# Designing an antibody against ExbD

This site on the Sphingomonas biopolymer transporter ExbD mixes greasy, polar and charged side chains across helix, strand and loop. A binder has to cover the nonpolar surface while compensating any polar groups it strips of water.

Target sequence: MKKTLLTSAALGLMAGPVAAAEAPLMIGVTMTGEAAAQVAIDGDQFVLPDEQERMSAALQALPDKSRPVTIAVLGKVAAPYRVIGGILYLTQSAGFTQITVLNEPPAG

Starting antibody Fv: VH: QVQLVQSGAEVKKPGASVKVSCKAFGYTFTDYFIHWVRQAPGQGLEWVGWILPALGLTNYAQKFQGRVTMTRDTSISTAYMELSRLRSDDTAVYYCARSTYDDPRLDIWGQGTMVTVSS VL: DIQMTQSPSSVSASVGDRVTIACRASESVYDDLNWYQQRPGKAPQLLIYAASSRPSGVPSRFSGSGSGTDFTLTINSLQPEDFATYYCQQAYTMPSTFGGGTKLEIK

Here is the predicted structure of the unmutated complex.
């Protein structure tokens, strides 16, 4: 990030503290069963589907909804549609607007 | 009543682009995924990709990566699929269909849009 | 991507017959398997979801079974309006994929 900003000097990114790229909020997803997952958000752990309401509340309580969010499936396994779709829904419902999903499905 | 209404048939030459629209009625557009599925004449169904209208987030089948762009306008509850560098084997009926976020069953389908690519 | 294989590709049957259509996934999709009916000239319609669940309005003569990699759609007491093509779809992972279809012709 810092080196990219320096090599892009023609972009005029010398405005003080806002010149650095903001690190995304990381939502880590580890599958624990067919449609069950452990979700890590900023050091907190949630077990889905059982703790969906607690996870939703935690997401709603986070400040700065313009912060980039990355939802990443850990362990390089494909996550089920219902798990990733559910996490996407909870995250966008909490007000986040810049969401990226990293999901590596199995070879077809 | 819940429905998806698509734009009319298109005739294109090879190398052109086409943009098909899909307008949603009777439900909250941003609560559902919109999928695009195509069907060549006499052939089966082929998934093209989806868009999540709430975010504009997309996922494309690898076959279409680099040629398809899915967009939406939430103010008019409308999804779009644009396919570029058209070839004759892109001739198909293009359907939009919705799914919930936690169940990817396609419960409501548009009527389909015939796209014909011919020289 | 998960490959879906349907068989047979076509079948002819009489009104009142029992017809079965098979769908096989290249890897487990658990119960996340849907079936669609497409009548000639029409868009597909959801017929079965979650391997065996019928949406409201789908006649009880349609039933789905199976889990994992092997799935079956059964039509008991075939009716004239059942002339259509039937598709399975795996709904477990993105991207979702369809079987090649089974055309059912009524004698």
């Amino acid at each position: 990030m810092k080196k990219t900003l320096l090599t892009s000097a023609a972009l005029g990114l010398m405005a003080g503290p806002v010149a650095a790229a903001e690190a995304p909020l990381m939502i880590g997803v580890t599958m624990t069963g067919e449609a069950a997952a452990q979700v890590a958000i900023d050091g907190d752990q949630f077990v889905l589907p059982d703790e969906q309401e607690r996870m939703s509340a935690a997401l709603q309580a986070l400040p700065d909804k313009s912060r980039p969010v990355t939802i990443a499936v850990l362990g390089k396994v494909a996550a089920p549609y219902r798990v990733i779709g559910g996490i996407l829904y909870l995250t966008q419902s909490a007000g986040f607007t810049q969401i990226t999903v990293l999901n590596e499905p199995p070879a077809g | 009543q819940v429905q998806l209404v698509q734009s009319g048939a298109e005739v294109k030459k090879p190398g052109a682009s086409v943009k098909v629209s899909c307008k949603a009625f009777g439900y909250t557009f941003t609560d559902y995924f919109i999928h695009w599925v195509r069907q060549a004449p006499g052939q089966g169904l082929e998934w093209v990709g989806w868009i999540l209208p709430a975010l504009g987030l997309t996922n494309y089948a690898q076959k279409f990566q680099g040629r398809v762009t899915m967009t939406r306008d939430t103010s008019i509850s409308t999804a779009y699929m644009e396919l570029s560098r058209l070839r004759s084997d892109d001739t198909a009926v293009y359907y939009c269909a919705r799914s919930t976020y936690d169940d990817p069953r396609l419960d409501i389908w548009g009527q389909g849009t015939m796209v014909t690519v011919s020289s | 991507d998960i490959q879906m294989t349907q068989s047979p590709s076509s079948v002819s049957a009489s009104v009142g017959d029992r017809v079965t259509i098979a769908c096989r996934a290249s890897e487990s999709v658990y119960d996340d398997l849907n079936w669609y009916q497409q009548r000639p000239g029409k868009a597909p319609q959801l017929l079965i979801y979650a391997a065996s669940s019928r949406p409201s309005g789908v006649p009880s003569r349609f039933s789905g079974s199976g889990s994992g990699t092997d799935f079956t759609l059964t039509i008991n007491s075939l009716q004239p309006e059942d002339f259509a093509t039937y598709y399975c779809q795996q709904a477990y992972t993105m991207p979702s994929t369809f079987g090649g279809g089974t055309k059912l012709e009524i004698k």

All structures and binding outcomes here are computed, not measured. The prefixes H: and L: mark the binder's heavy and light chains, each numbered sequentially, and unprefixed residues belong to the target. Each design is built on the baseline, the best design so far.

## 1. H:L57V/H:S99L

Is this design better than, worse than or the same as the baseline at binding?

Result: Worse, by prediction. In the baseline, H:Leu57 in CDR-H2 rests against Leu88, while H:Ser99 in CDR-H3 has no consistent partner. The variant yields no reliable bound structure, so contacts cannot show which substitution is responsible. Neither is kept.

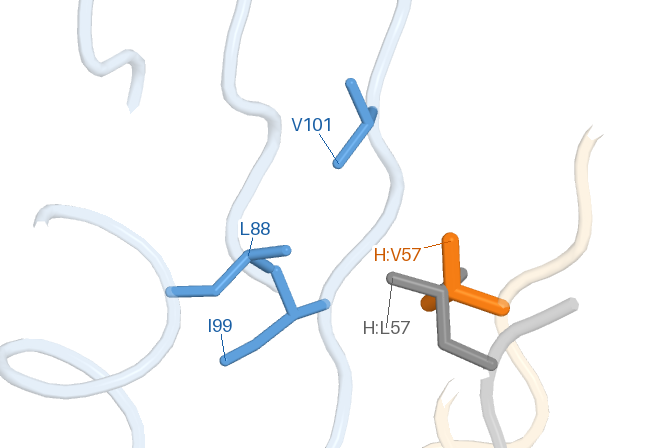
H:L57V near Leu88, Ile99 and Val101, with the old side chain gray, the new one orange and target residues blue. Dashes in these pictures mark polar contacts in a single prediction; a bond that most other predictions lack is treated as absent in the text.

## 2. L:Y30R/L:Y92N

Do these substitutions gain affinity?

Result: No, predicted affinity falls sharply, and both are discarded. L:Tyr30 in CDR-L1 lies against Glu34, and L:Tyr92 in CDR-L3 covers Pro80 while its backbone hydrogen-bonds to that of Tyr81. Removing both rings may cost packing, but the variant cannot be placed reliably enough to tell.

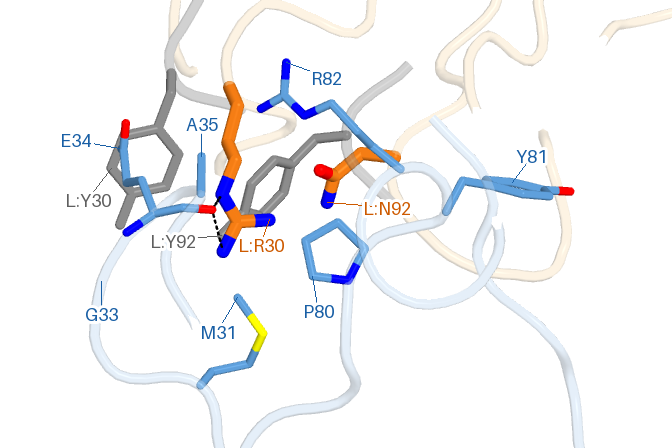
L:Y30R/L:Y92N with Glu34, Pro80, Tyr81 and Arg82.

## 3. H:A54N

Tighter or looser binding after H:A54N?

Result: Neither, really, in the model. Asparagine at this CDR-H2 position touches Gln92, as alanine does. H:Tyr101 gains packing and a hydrogen bond with Gln92 but leaves Gly86, apparently for no net benefit. Alanine stays.

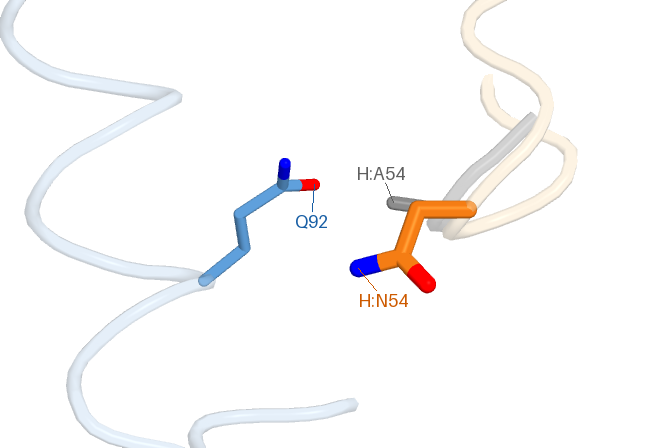
H:A54N beside Gln92.

## 4. H:F33N/H:L57V

Does this design bind less or more avidly than the baseline?

Result: About equally avidly, as computed. H:Phe33 in CDR-H1 only grazes Tyr81, Gly85 and Leu88, whereas asparagine hydrogen-bonds to Tyr81. The shorter H:Val57 gives up Leu88 and merely brushes Ile99 and Val101. The binder shifts, bringing L:Thr93 onto Ala78 and H:Tyr101 off Gly86. Gains and losses may cancel, and the baseline stands.

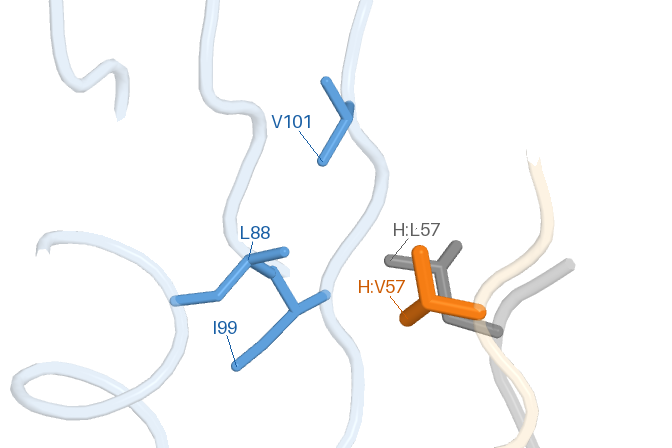
H:L57V with Leu88, Ile99 and Val101.

## 5. H:Y101I

Would this design outcompete the baseline for the target?

Result: No, it is predicted to lose. H:Tyr101 in CDR-H3 lies across Gly85, Gly86 and Tyr89. Glycines leave a flat stretch of helix that plausibly suits a ring better than branched isoleucine, although the variant gives no dependable structure to confirm this. Tyrosine stays.

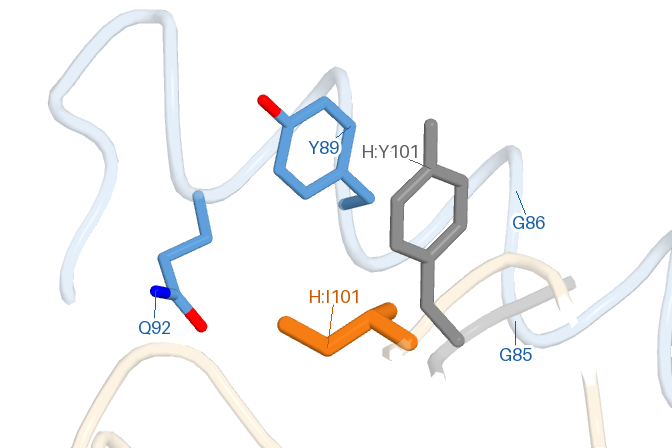
H:Y101I with Gly85, Gly86, Tyr89 and Gln92.

## 6. H:D102T

With H:D102T, is binding tightened or loosened?

Result: Greatly tightened, by the look of the prediction, and this design becomes the baseline. H:Asp102 in CDR-H3 makes a backbone hydrogen bond with Arg82, while threonine only skims Arg82, Gly85 and Gly86. H:Tyr101 trades Gly86 for Leu88. These contacts do not explain so large a gain; perhaps a neutral side chain is cheaper to dehydrate beside the helix.

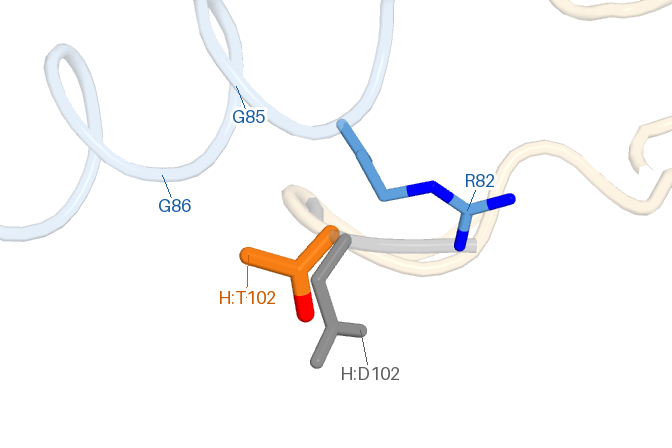
H:D102T beside Arg82, Gly85 and Gly86.

## 7. L:D32Q/L:Y92M

Is binding better, worse or the same with this pair?

Result: Far worse, by prediction, so the pair is dropped. Neutral glutamine loses the salt bridge from L:Asp32 in CDR-L1 to Arg82. L:Met92 preserves the Pro80 packing and backbone bond to Tyr81, but leans on Glu34 instead of hydrogen-bonding to its backbone. Tyr81 also loses the packing from H:Phe33 and hydrogen bond from H:Ser99 that it has in this baseline. The broken charge pair is a likely contributor, though not an isolated one.

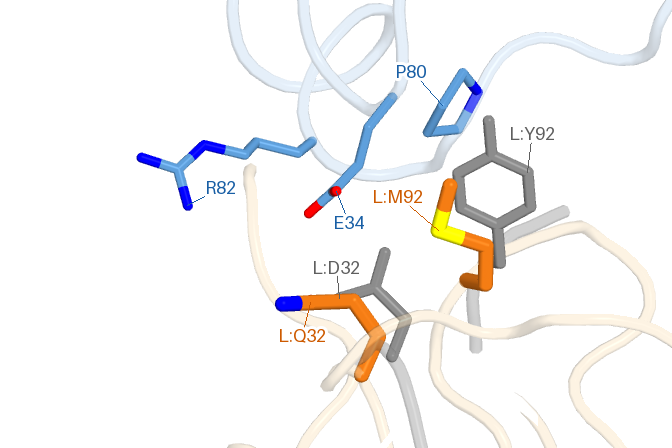
L:D32Q/L:Y92M with Glu34, Pro80 and Arg82.

## 8. H:L55I/H:P104G/L:D32E

Does this combination raise affinity?

Result: No, predicted affinity is essentially unchanged, and the baseline stands. H:Ile55 in CDR-H2 retains leucine's contacts with Thr97 and Ile99 but not Gln92. Glycine loses most of the packing between H:Pro104 in CDR-H3 and Tyr81. Meanwhile H:Thr102 settles against Arg82, and L:Met94 forms a backbone hydrogen bond with Ala79. L:Glu32 maintains the Arg82 salt bridge, suggesting that charge matters more than length there.

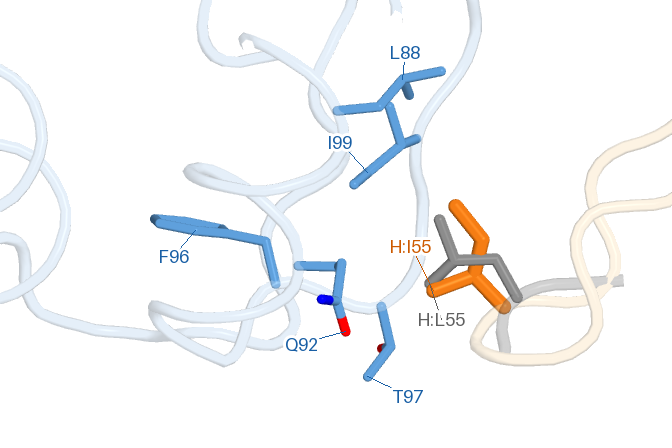
H:L55I near Gln92, Thr97 and Ile99.

## 9. H:L57I/L:D32S

Tighter or looser binding after these substitutions?

Result: Much looser in the model, so neither is kept. H:Ile57 still meets Leu88, but L:Ser32 loses the bridge to Arg82. H:Phe33 leaves Tyr81, while H:Thr102 gains contact with Arg82. Together with designs 7 and 8, this suggests that L:32 needs a negative charge.

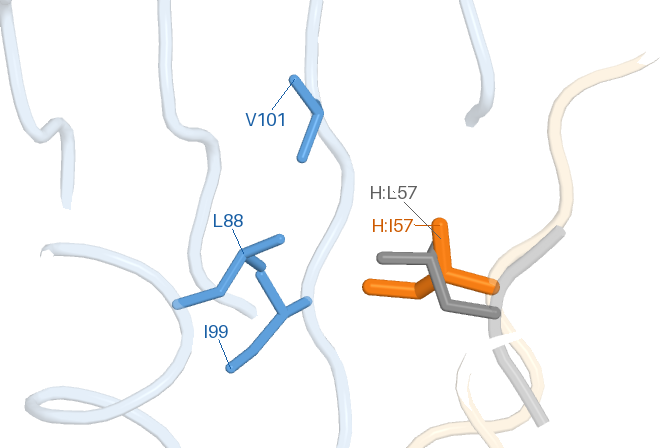
H:L57I with Leu88, Ile99 and Val101.

## 10. H:S99P/H:D103Y

Does this design bind less or more avidly?

Result: Far less avidly, as computed, and it is set aside. In CDR-H3, H:Ser99 hydrogen-bonds to Tyr81, which H:Asp103 just grazes. Proline removes a hydroxyl and constrains the backbone, while tyrosine adds bulk. Either could disturb the loop, but no trustworthy complex emerges to show how.

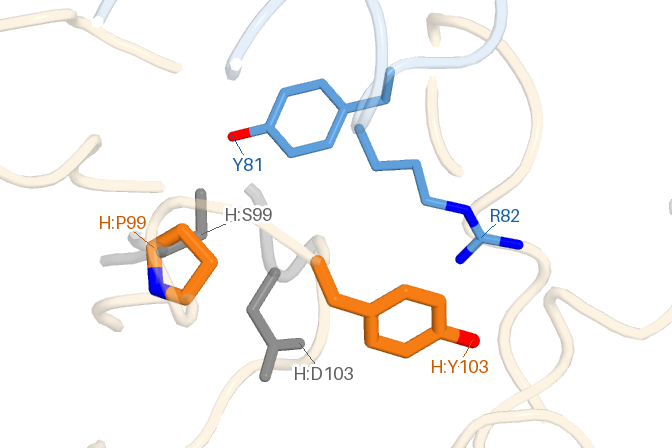
H:S99P/H:D103Y beside Tyr81 and Arg82.

## 11. L:D31F

Would the L:D31F design outcompete the baseline?

Result: Plausibly not; they are predicted to be evenly matched. L:Asp31 in CDR-L1 sits near the similarly charged Glu34. Phenylalanine removes that charge but finds no lasting contact, so the repulsion may be mild. Aspartate stays.

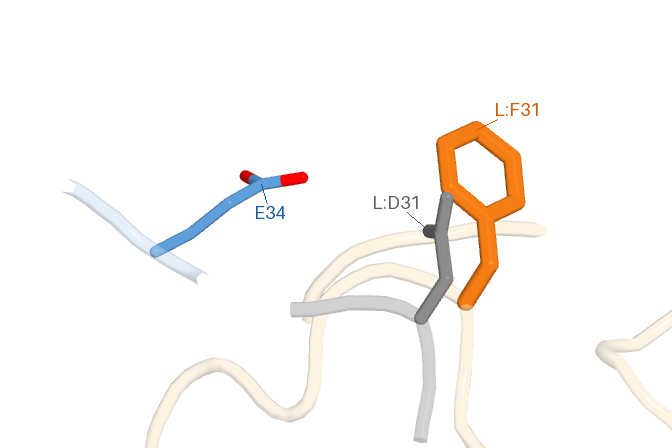
L:D31F near Glu34.

## 12. H:L55I/L:T93S

With this pair, is binding tightened or loosened?

Result: Tightened, according to the model, and both substitutions enter the baseline. H:Ile55 again holds Thr97 and Ile99 while releasing Gln92. In CDR-L3, serine loses the contact that L:Thr93 makes with Ala78. These losses do not explain the gain, and neither substitution can be credited alone.

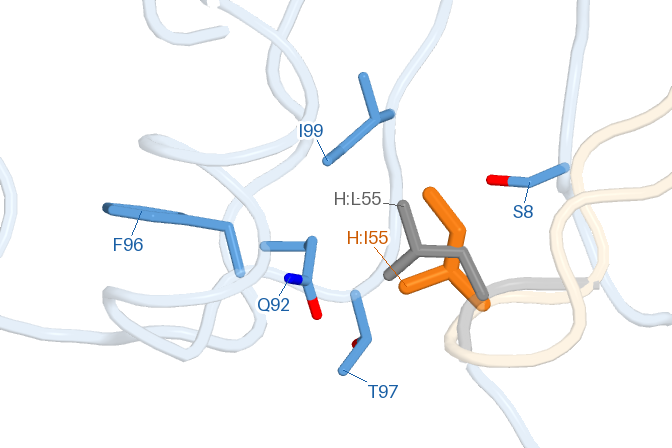
H:L55I near Gln92, Thr97 and Ile99, with the old binder overlaid on the new pose.

## 13. H:D103E/L:A91G/L:P95S

Is this design better, worse or the same at binding?

Result: Better, by prediction, and all three substitutions carry forward. Where H:Asp103 only brushes Tyr81, the longer glutamate forms a salt bridge with Arg82. In CDR-L3, L:91 still grazes Tyr81 and L:95 still lacks a stable partner. L:Asp32 adds packing against Arg82, while hydrogen bonds from H:Tyr101 to Gln92 and L:Tyr92 to Glu34 disappear. The new bridge is an attractive explanation, but the light-chain substitutions may also contribute.

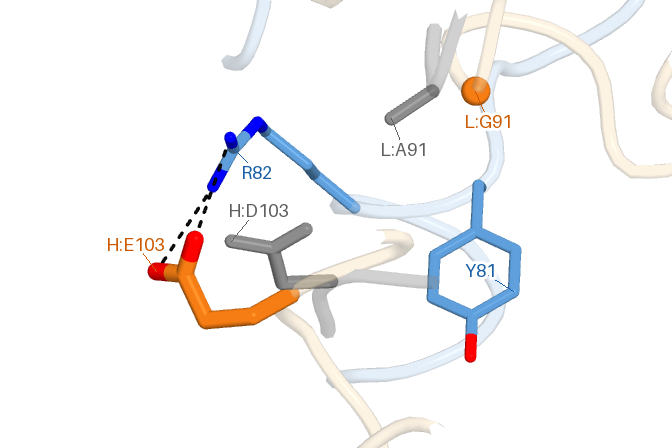
H:D103E/L:A91G with Tyr81 and Arg82.

## 14. L:Y30V/L:G91S

Do these substitutions gain affinity?

Result: No, computed affinity is about the same, and the baseline stands. L:Val30 touches Glu34 as tyrosine does, L:Ser91 skims Tyr81 as glycine does, and H:Pro104 picks up Arg82. A ring therefore seems dispensable at L:30.

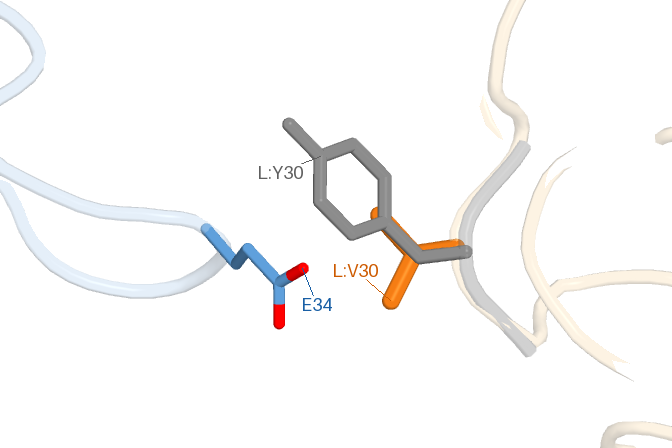
L:Y30V beside Glu34.

## 15. H:T102D

Tighter or looser binding after H:T102D?

Result: Looser, by prediction, so threonine stays. In this baseline H:Thr102 has a backbone hydrogen bond with Arg82, whereas aspartate only brushes Tyr81 and Arg82. In design 6 threonine wins without that bond, so the cost of dehydrating a carboxylate is the more consistent inference.

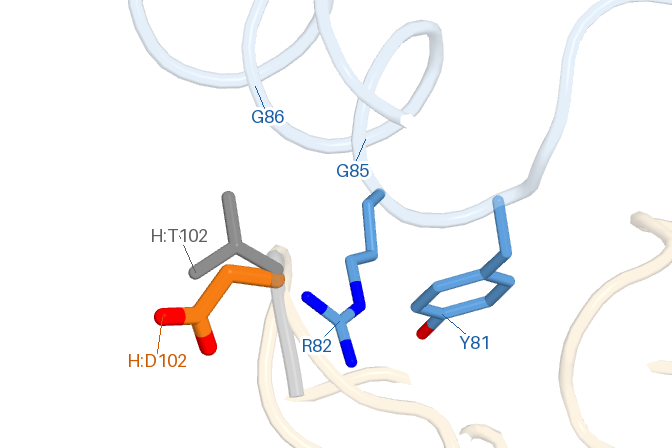
H:T102D with Tyr81, Arg82, Gly85 and Gly86.

## What the target wants

The best design is design 13, which carries H:L55I/H:D102T/H:D103E/L:A91G/L:T93S/L:P95S. Its interface is confidently modelled, and it is predicted to bind far better than the start.

Final sequence: VH: QVQLVQSGAEVKKPGASVKVSCKAFGYTFTDYFIHWVRQAPGQGLEWVGWILPAIGLTNYAQKFQGRVTMTRDTSISTAYMELSRLRSDDTAVYYCARSTYTEPRLDIWGQGTMVTVSS VL: DIQMTQSPSSVSASVGDRVTIACRASESVYDDLNWYQQRPGKAPQLLIYAASSRPSGVPSRFSGSGSGTDFTLTINSLQPEDFATYYCQQGYSMSSTFGGGTKLEIK

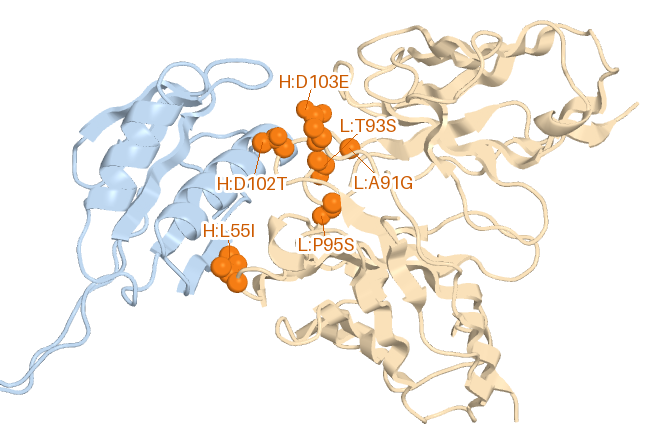
The final complex, with the target pale blue, the binder pale orange and side chains that differ from the start as orange spheres.

The predictions favor acidic partners for Arg82: aspartate or glutamate at L:32, and probably glutamate at H:103. At neighboring H:102, they prefer neutral threonine to aspartate.

They also favor tyrosine at H:101 across the helix, with aliphatic side chains at H:52 and H:57 against Leu88 and at H:55 against Thr97 and Ile99. In the best model, H:Phe33, H:Pro104 and L:Met94 surround Tyr81, which hydrogen-bonds with H:Ser99 and makes backbone hydrogen bonds with H:Thr100 and L:Tyr92. Positions H:54 and L:31 look more forgiving, and L:30 appears to accept valine.

The predictions argue against neutralizing L:32, putting isoleucine at H:101 or restoring aspartate at H:102. They also disfavor H:L57V/H:S99L, H:S99P/H:D103Y and L:Y30R/L:Y92N, although the blame within each pair remains unresolved.